The target is the SUKH-4 immunity protein of a toxin-antitoxin system from an unclassified Streptomyces.

Target sequence: MHALFEDPGLRRVSLGEYPLWDEALALLNRDVAATLPEQGPLRLVAQPSYEAGEPEYVYVALASGEWHGGHLYPKAAEDLAHALAIVADAAQDTVTECLWQAWPLCVEHNLGVHAHEVQGQLSWWCAGERARFGPAHTLGAAHILAAVGALGTL

Starting minibinder: VRISAYGDPPLDPDDDADEFLDLLGLDADDDYTATITYRREDGRRRAFVRVEYEDEDGNEIVERQVIELE

Predicted starting complex, target first:
């Protein structure tokens, strides 16, 4: 898939402009490399606000520049765990809508997973038989696949 | 359960609620919000299902799945 990354209003965000989001993306991009090897790394893109003096709108995008969903608030999260959850949610919306697949996928249950914080660590959580959608006879307990950033160690 | 369907659904949830829920594997009795988007792309018809709910600890959970349709 080739997106129109050269949109005049779309800016490529450089590393270091948003250090906390860069750190969150670095973890997510380990998982992208392990699970979506044909995709390049996720990145940040931005569009200027039409309101004078307002911050730009920043999005999580595919390497092509294509994205889906809402923007990240520059000061909405004050710690890495919260920021990672927000960036992971945006990344999942972008991947799901742009690539037409749930990501990450629990192959044991064939279910999309959710970034879930347990004891201060964000991990990919599969609902298993507790899933709210899917076949009613889905078998197997809910479980952690891996910490975010660690899917390649499976 | 609250359901929003967009695009070109094969069944109308207002007319065929039980079949609509069964097609997507959703349970009407659970407390969740589902957003379903139907799209046709490259000759394939698919449904994007995004389900939001709170787990037993009060955490907000989002489940996402893409279902291939005929």
């Amino acid at each position: 898939m080739h997106a129109l990354f050269e949109d005049p209003g779309l800016r490529r965000v450089s590393l270091g402009e948003y250090p906390l989001w860069d750190e969150a993306l670095a973890l997510l991009n380990r998982d992208v490399a392990a699970t979506l090897p044909e995709q390049g790394p996720l990145r940040l893109v931005a569009q200027p606000s039409y309101e004078a003096g307002e911050p730009e709108y920043v999005y999580v995008a595919l390497a092509s520049g294509e994205w889906h969903g809402g923007h990240l608030y520059p000061k909405a999260a004050e710690d890495l765990a919260h920021a990672l959850a927000i960036v992971a949610d945006a990344a999942q919306d972008t991947v799901t809508e742009c690539l037409w697949q749930a990501w990450p996928l629990c192959v044991e249950h064939n279910l999309g997973v959710h970034a879930h914080e347990v004891q201060g660590q964000l991990s990919w959580w599969c609902a298993g038989e507790r899933a709210r959608f899917g076949p009613a006879h889905t078998l197997g307990a809910a479980h952690i696949l891996a910490a975010v950033g660690a899917l390649g160690t499976l | 359960v609250r359901i929003s369907a967009y695009g070109d659904p094969p069944l109308d949830p207002d007319d065929d609620a039980d079949e609509f829920l069964d097609l997507l594997g959703l349970d009407a009795d659970d407390d969740y919000t589902a957003t379903i988007t139907y799209r046709r792309e490259d000759g394939r018809r698919r449904a994007f299902v995004r389900v939001e709910y709170e787990d037993e600890d009060g955490n907000e959970i989002v489940e996402r799945q893409v279902i291939e349709l005929e």

All structures and changes in binding described here are computed, not measured.

## Candidate 1

Evaluate binder swaps G25N and D27E: is predicted binding better, worse or equivalent?

Result: About equivalent. Both sit in a loop, where position 25 only grazes the target and 27 has no steady partner, before or after. The starting design remains the running best.

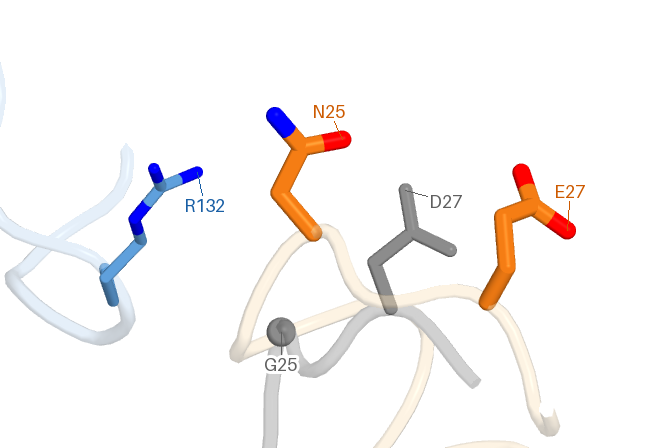
G25N and D27E with target R132, showing old side chains in gray, new ones in orange and target residues in blue. These views use one predicted model apiece and draw its polar contacts as dashes; only those that persist from model to model count as bonds in the text.

## Candidate 2

Would L24F, E41G and R50A tighten or loosen the predicted grip?

Result: Loosen it. The swaps remove side chains that hydrogen-bond to target W100 (E41) and form salt bridges with target D89 and D93 (R50). Either loss may matter, but the new pose is uncertain.

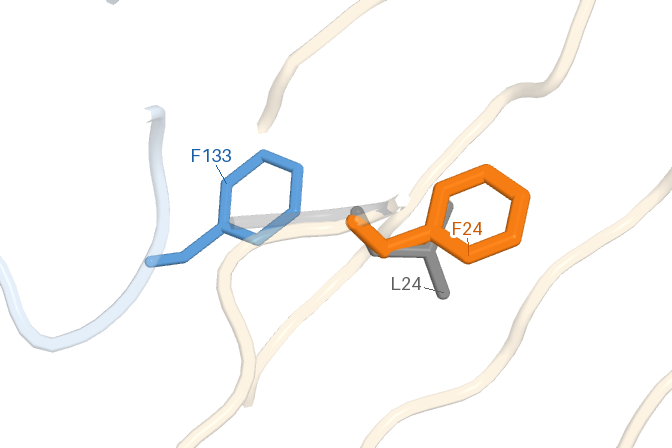
L24F with target F133.

## Candidate 3

Suppose D27W, Y53E and Q65L were present. Would predicted binding be poorer?

Result: Yes, far poorer. In the running best, Y53 rests against target R132, and Q65 against target F133. Disturbing these strand contacts may be costly, though no reliable pose confirms it.

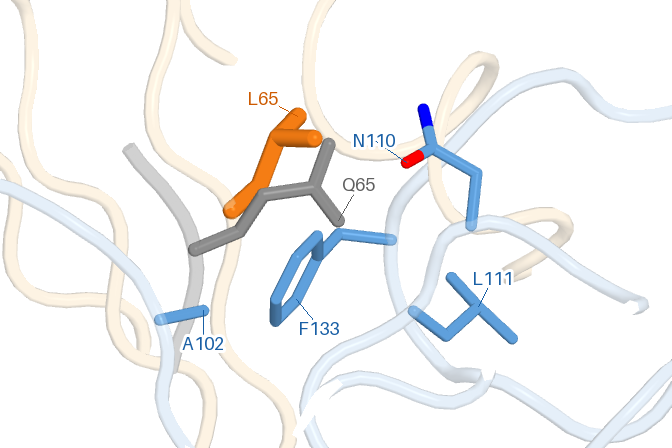
Q65L with target A102, N110, L111 and F133.

## Candidate 4

Evaluate L24F, Y32L and V62I: a better, worse or equivalent predicted binder?

Result: Worse. Binder L24 and Y32 only skim the target, and V62 bonds to target H114 through backbone atoms that isoleucine shares. With the new pose unresolved, the contacts offer no explanation.

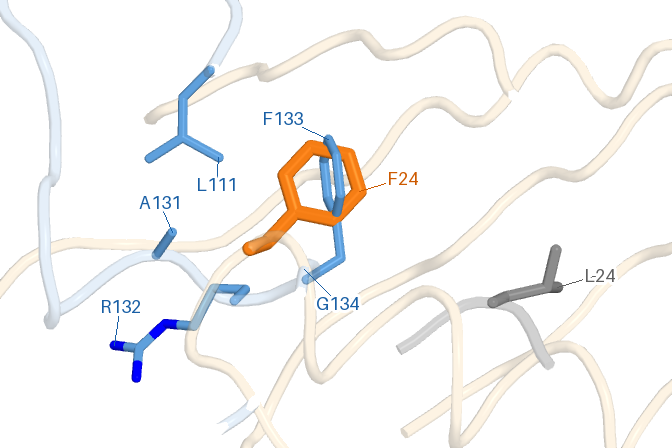
L24F with target L111, R132 and F133.

## Candidate 5

Would D14E and E63Q tighten or loosen the modelled grip?

Result: Loosen it. Binder D14 has no steady partner, but E63 lies against target A131 and F133 and hydrogen-bonds to target R132's backbone. Neutral glutamine may weaken that bond, though its placement is uncertain.

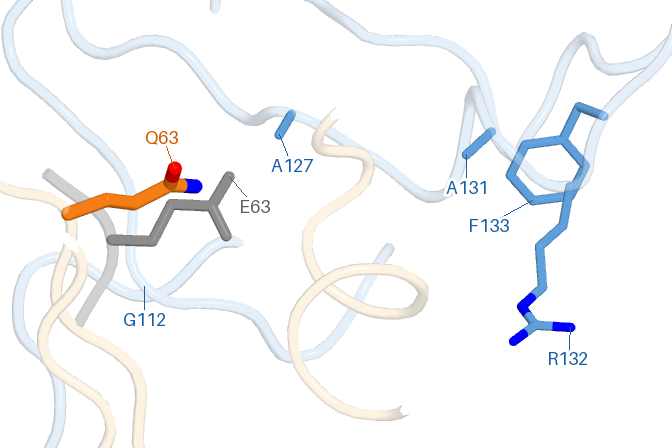
E63Q with target A131, R132 and F133.

## Candidate 6

Suppose the binder carried Y53F, E60D and Q65M. Would predicted binding suffer?

Result: Yes, greatly. The original strand residues meet target R132, H114 and F133, respectively. Losing the tyrosine hydroxyl or glutamine amide could matter, but without a dependable pose the cause stays open.

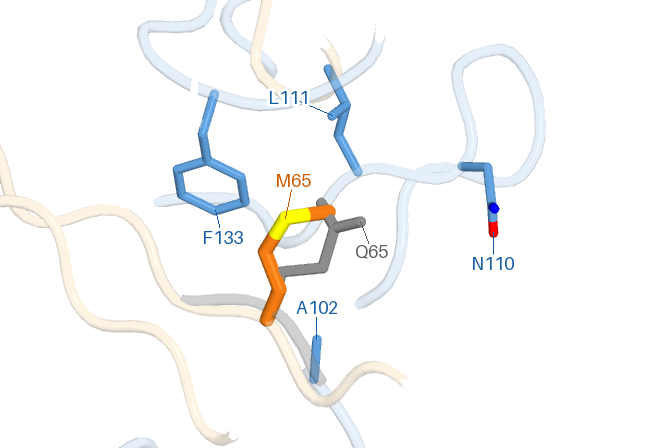
Q65M with target A102, N110, L111 and F133.

## Candidate 7

Evaluate Y53W and I61L: is computed binding better, worse or equivalent?

Result: Worse. Binder Y53 leans on target R132, and I61 on target H114 and W125. A larger ring or different branching may fit less well, although the new arrangement is unclear.

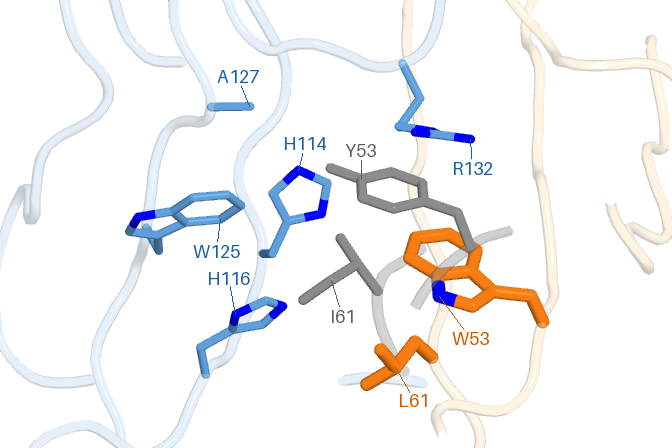
I61L and Y53W with target H114, W125 and R132.

## Candidate 8

Would E63D, R64Q and Q65H tighten or loosen the predicted hold?

Result: Loosen it sharply, leaving no trustworthy pose. Binder R64 forms salt bridges with target D89 and D93 and hydrogen-bonds to target Q92. Glutamine lacks its charge and reach, a plausible cause, though both neighbours change too.

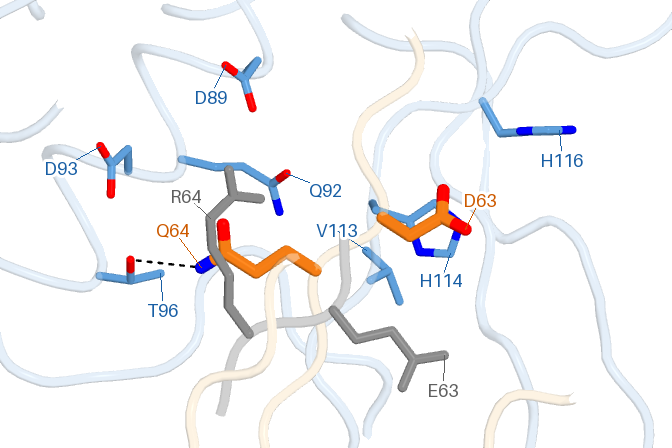
R64Q and E63D with target D89, Q92, D93 and H114.

## Candidate 9

Suppose R39L and V66T were present. Would the binder be expected to do worse?

Result: Yes, far worse. Binder R39 pairs with target E97 and lies against target W100, while V66 touches target W100 and Q101. Leucine removes a charge and threonine makes a nonpolar contact polar. Either could hurt, but the pose is unresolved.

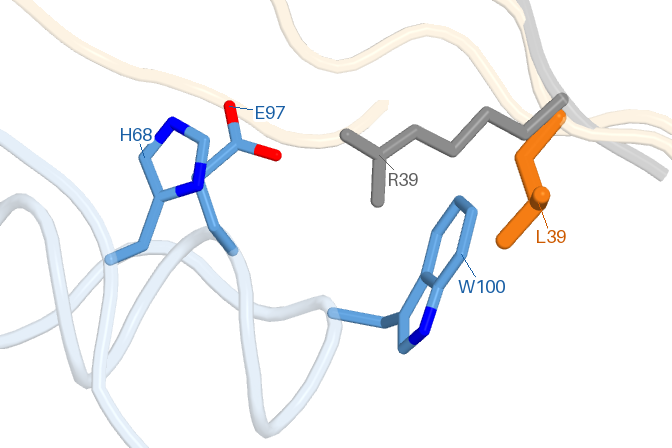
R39L with target H68, E97 and W100.

## Candidate 10

Evaluate L26F, F48Q and R64Q: is predicted binding better, worse or equivalent?

Result: Far worse, with no reliable pose. The binder loses the F48 ring covering target T96, E97 and W100, along with R64's charge, while L26 grows beside target F133. The blame cannot be divided.

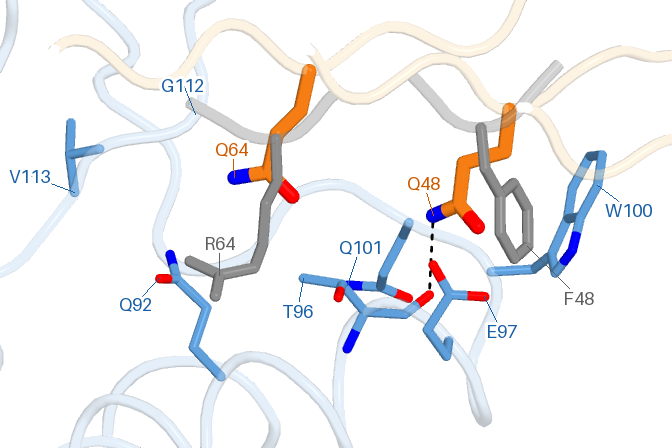
R64Q and F48Q with target Q92, T96, E97 and W100.

## Candidate 11

Would F20Y, E41R and R46Y tighten or loosen the modelled grip?

Result: Tighten it greatly, making this the running best. Strand positions 41 and 46 give up hydrogen bonds to target W100, and both new side chains lie against it. Arginine and tyrosine offer flat surfaces that may suit tryptophan's ring, though no swap is tested alone. Binder Y20, in the helix, has no steady contact.

Elsewhere, binder L23 gains packing and a backbone hydrogen bond with target F133, which binder L26 and V51 release. Binder Y53 bonds to target R130, and R50 loses its bridge to target D89.

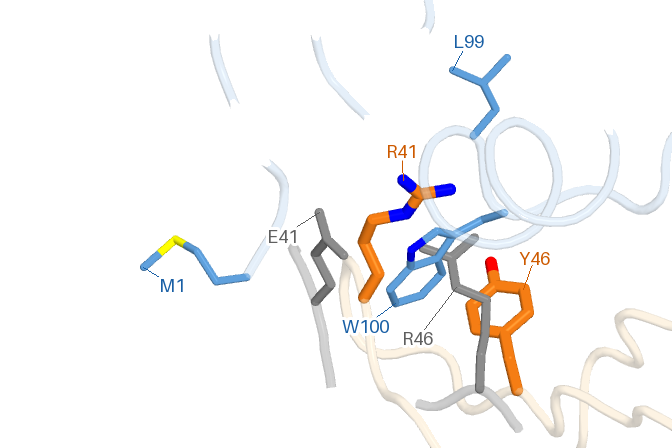
E41R and R46Y with target M1, L99 and W100.

## Candidate 12

Suppose D15A and L24I were added. Would predicted binding be poorer?

Result: Yes. Helix position 15 has no steady partner either way, but 24 loses its backbone bond to target R132. Binder L23 also releases target F133, and Y53 loses its bond to target R130. Isoleucine branches near the backbone and may unsettle the helix.

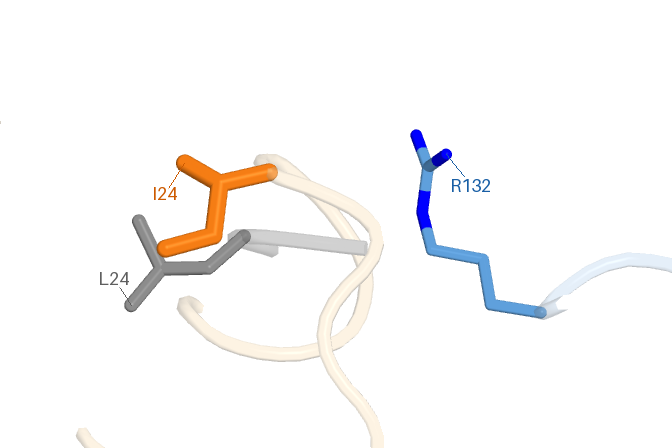
L24I with target R132.

## Candidate 13

Evaluate L24I and D30S: a better, worse or equivalent predicted binder?

Result: Worse. Position 24 keeps its bond to target R132, and loop position 30 has no steady partner. Yet binder L23 again releases target F133, and E60 loses its backbone bond to target H114, suggesting an indirect effect.

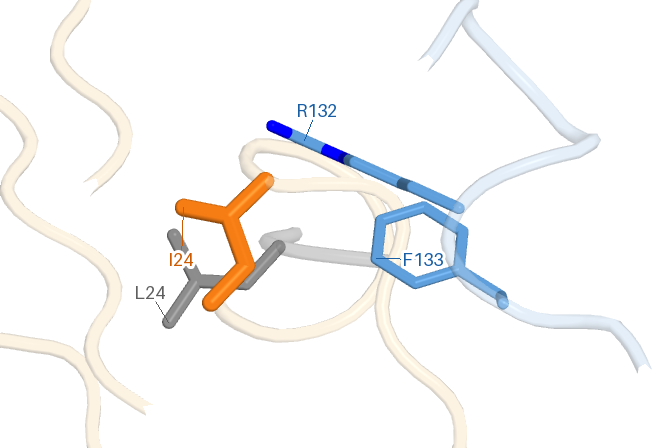
L24I with target R132 and F133.

## Candidate 14

Would L23A and A28D tighten or loosen the predicted grip?

Result: Tighten it, and both swaps join the running best. Helix position 23 trades target F133 for L111 as the pose shifts, while loop position 28 still lacks steady contact. Binder Y20 now also meets target L111, and Y53 reaches target L139. At target H114, a hydrogen bond from binder E63 replaces backbone bonds from E60 and V62, and E63 gives up a salt bridge to target R130. The smaller alanine may let the helix settle onto nonpolar surface, though its effect is not isolated.

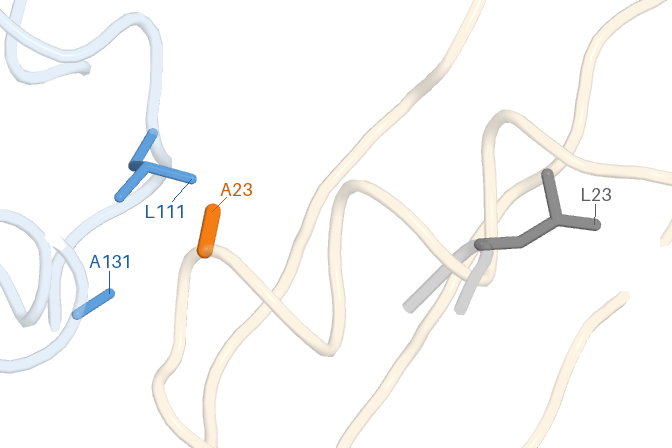
L23A with target L111 and A131.

## Candidate 15

Suppose D22S, D30S and N59D were present. Would computed binding weaken?

Result: Yes. Positions 22 and 30 make little or no contact, but binder N59 rests on target H116, which aspartate only brushes. Binder Y53 also leaves target L139. A new hydrogen bond from binder D55 to target H116 apparently fails to compensate.

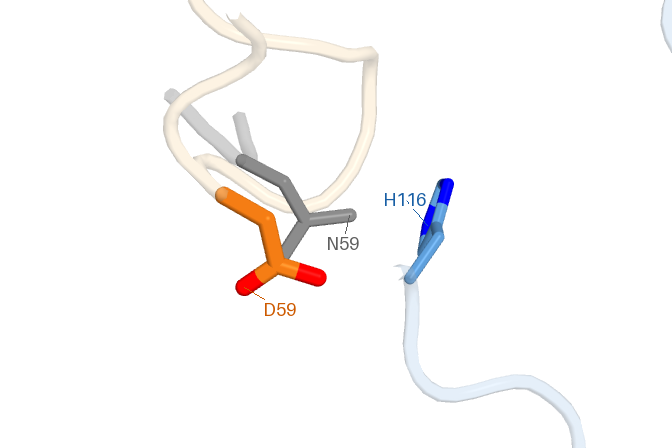
N59D with target H116.

## Candidate 16

Evaluate L24I and D30S on the current running best: is predicted binding better, worse or equivalent?

Result: Worse. Position 24 goes from glancing contacts to resting on target L111, and 30 remains without a steady partner. However, binder Y53 loses target L139, which may outweigh the gain.

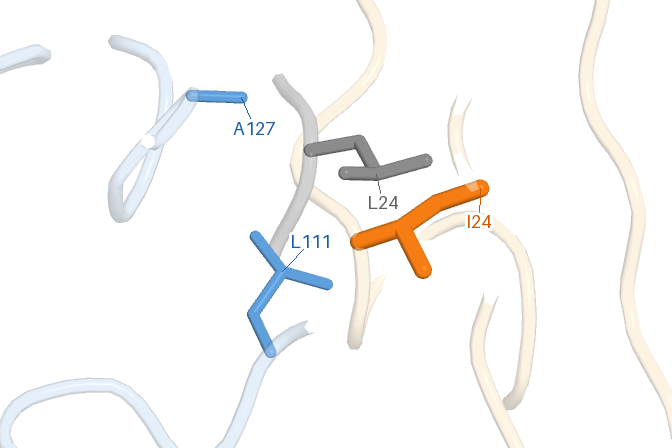
L24I with target L111 and A127.

## Candidate 17

Would A23V, L24Y and E63D tighten or loosen the modelled hold?

Result: Loosen it. Binder V23 still touches target L111, D63 keeps the bond to target H114, and position 24 stays peripheral. Binder Y53 again parts from target L139, perhaps because bulkier helix residues alter the fit.

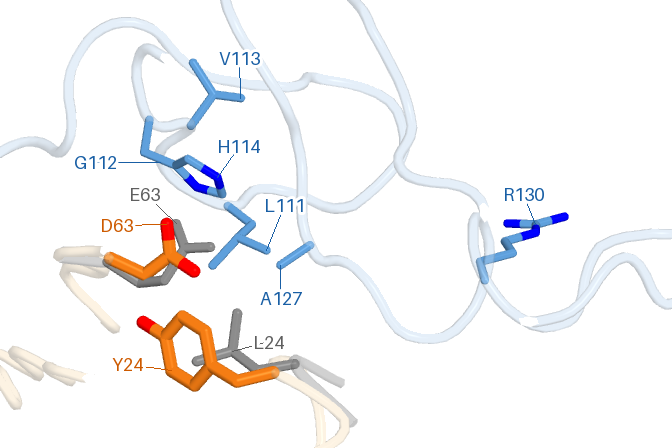
E63D and L24Y with target L111, H114 and A127.

## Candidate 18

Suppose R40D, R50N and R64N were present. Would predicted binding be poorer?

Result: Yes, far poorer, with no dependable pose. Binder R40 only grazes target W100, but R50 pairs with target D93, and R64 with target D89 and D93. Stripping positive charge opposite this acidic helix is the likely cause.

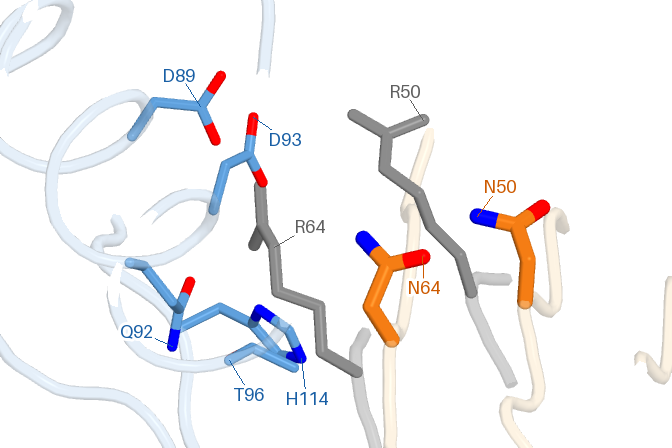
R64N and R50N with target D89, Q92 and D93.

## The overall best

Candidate 14 carries F20Y, L23A, A28D, E41R and R46Y, and is predicted to bind far better than the start, with a confidently modelled interface.

Final sequence: VRISAYGDPPLDPDDDADEYLDALGLDDDDDYTATITYRRRDGRRYAFVRVEYEDEDGNEIVERQVIELE

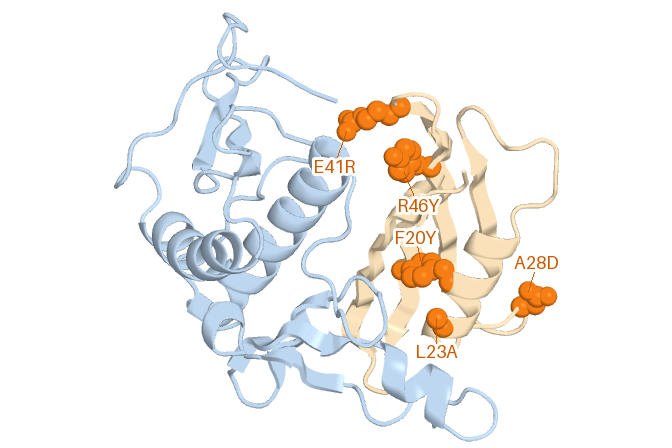
The final complex, with the target pale blue, the binder pale orange and side chains that differ from the start as orange spheres.

The predictions favor long, positive side chains facing the target's acidic helix: binder R39 at target E97, R50 at D93, and R64 at D89 and D93. Around target W100, they favor broad packing surfaces, supplied by binder R39, R41, Y46, F48 and V66.

They also favor a small A23 and aromatic Y20 against target L111, and a tyrosine at binder position 53 that reaches target R130 and L139. Binder I61 and E63 offer target H114 nonpolar contact and a hydrogen bond, while neutral N59 meets target H116.

The changes to avoid, each seen only alongside other swaps, are removing the binder's salt-bridging arginines or F48 ring, replacing L24, Y53 or Q65, and shortening or neutralizing E63.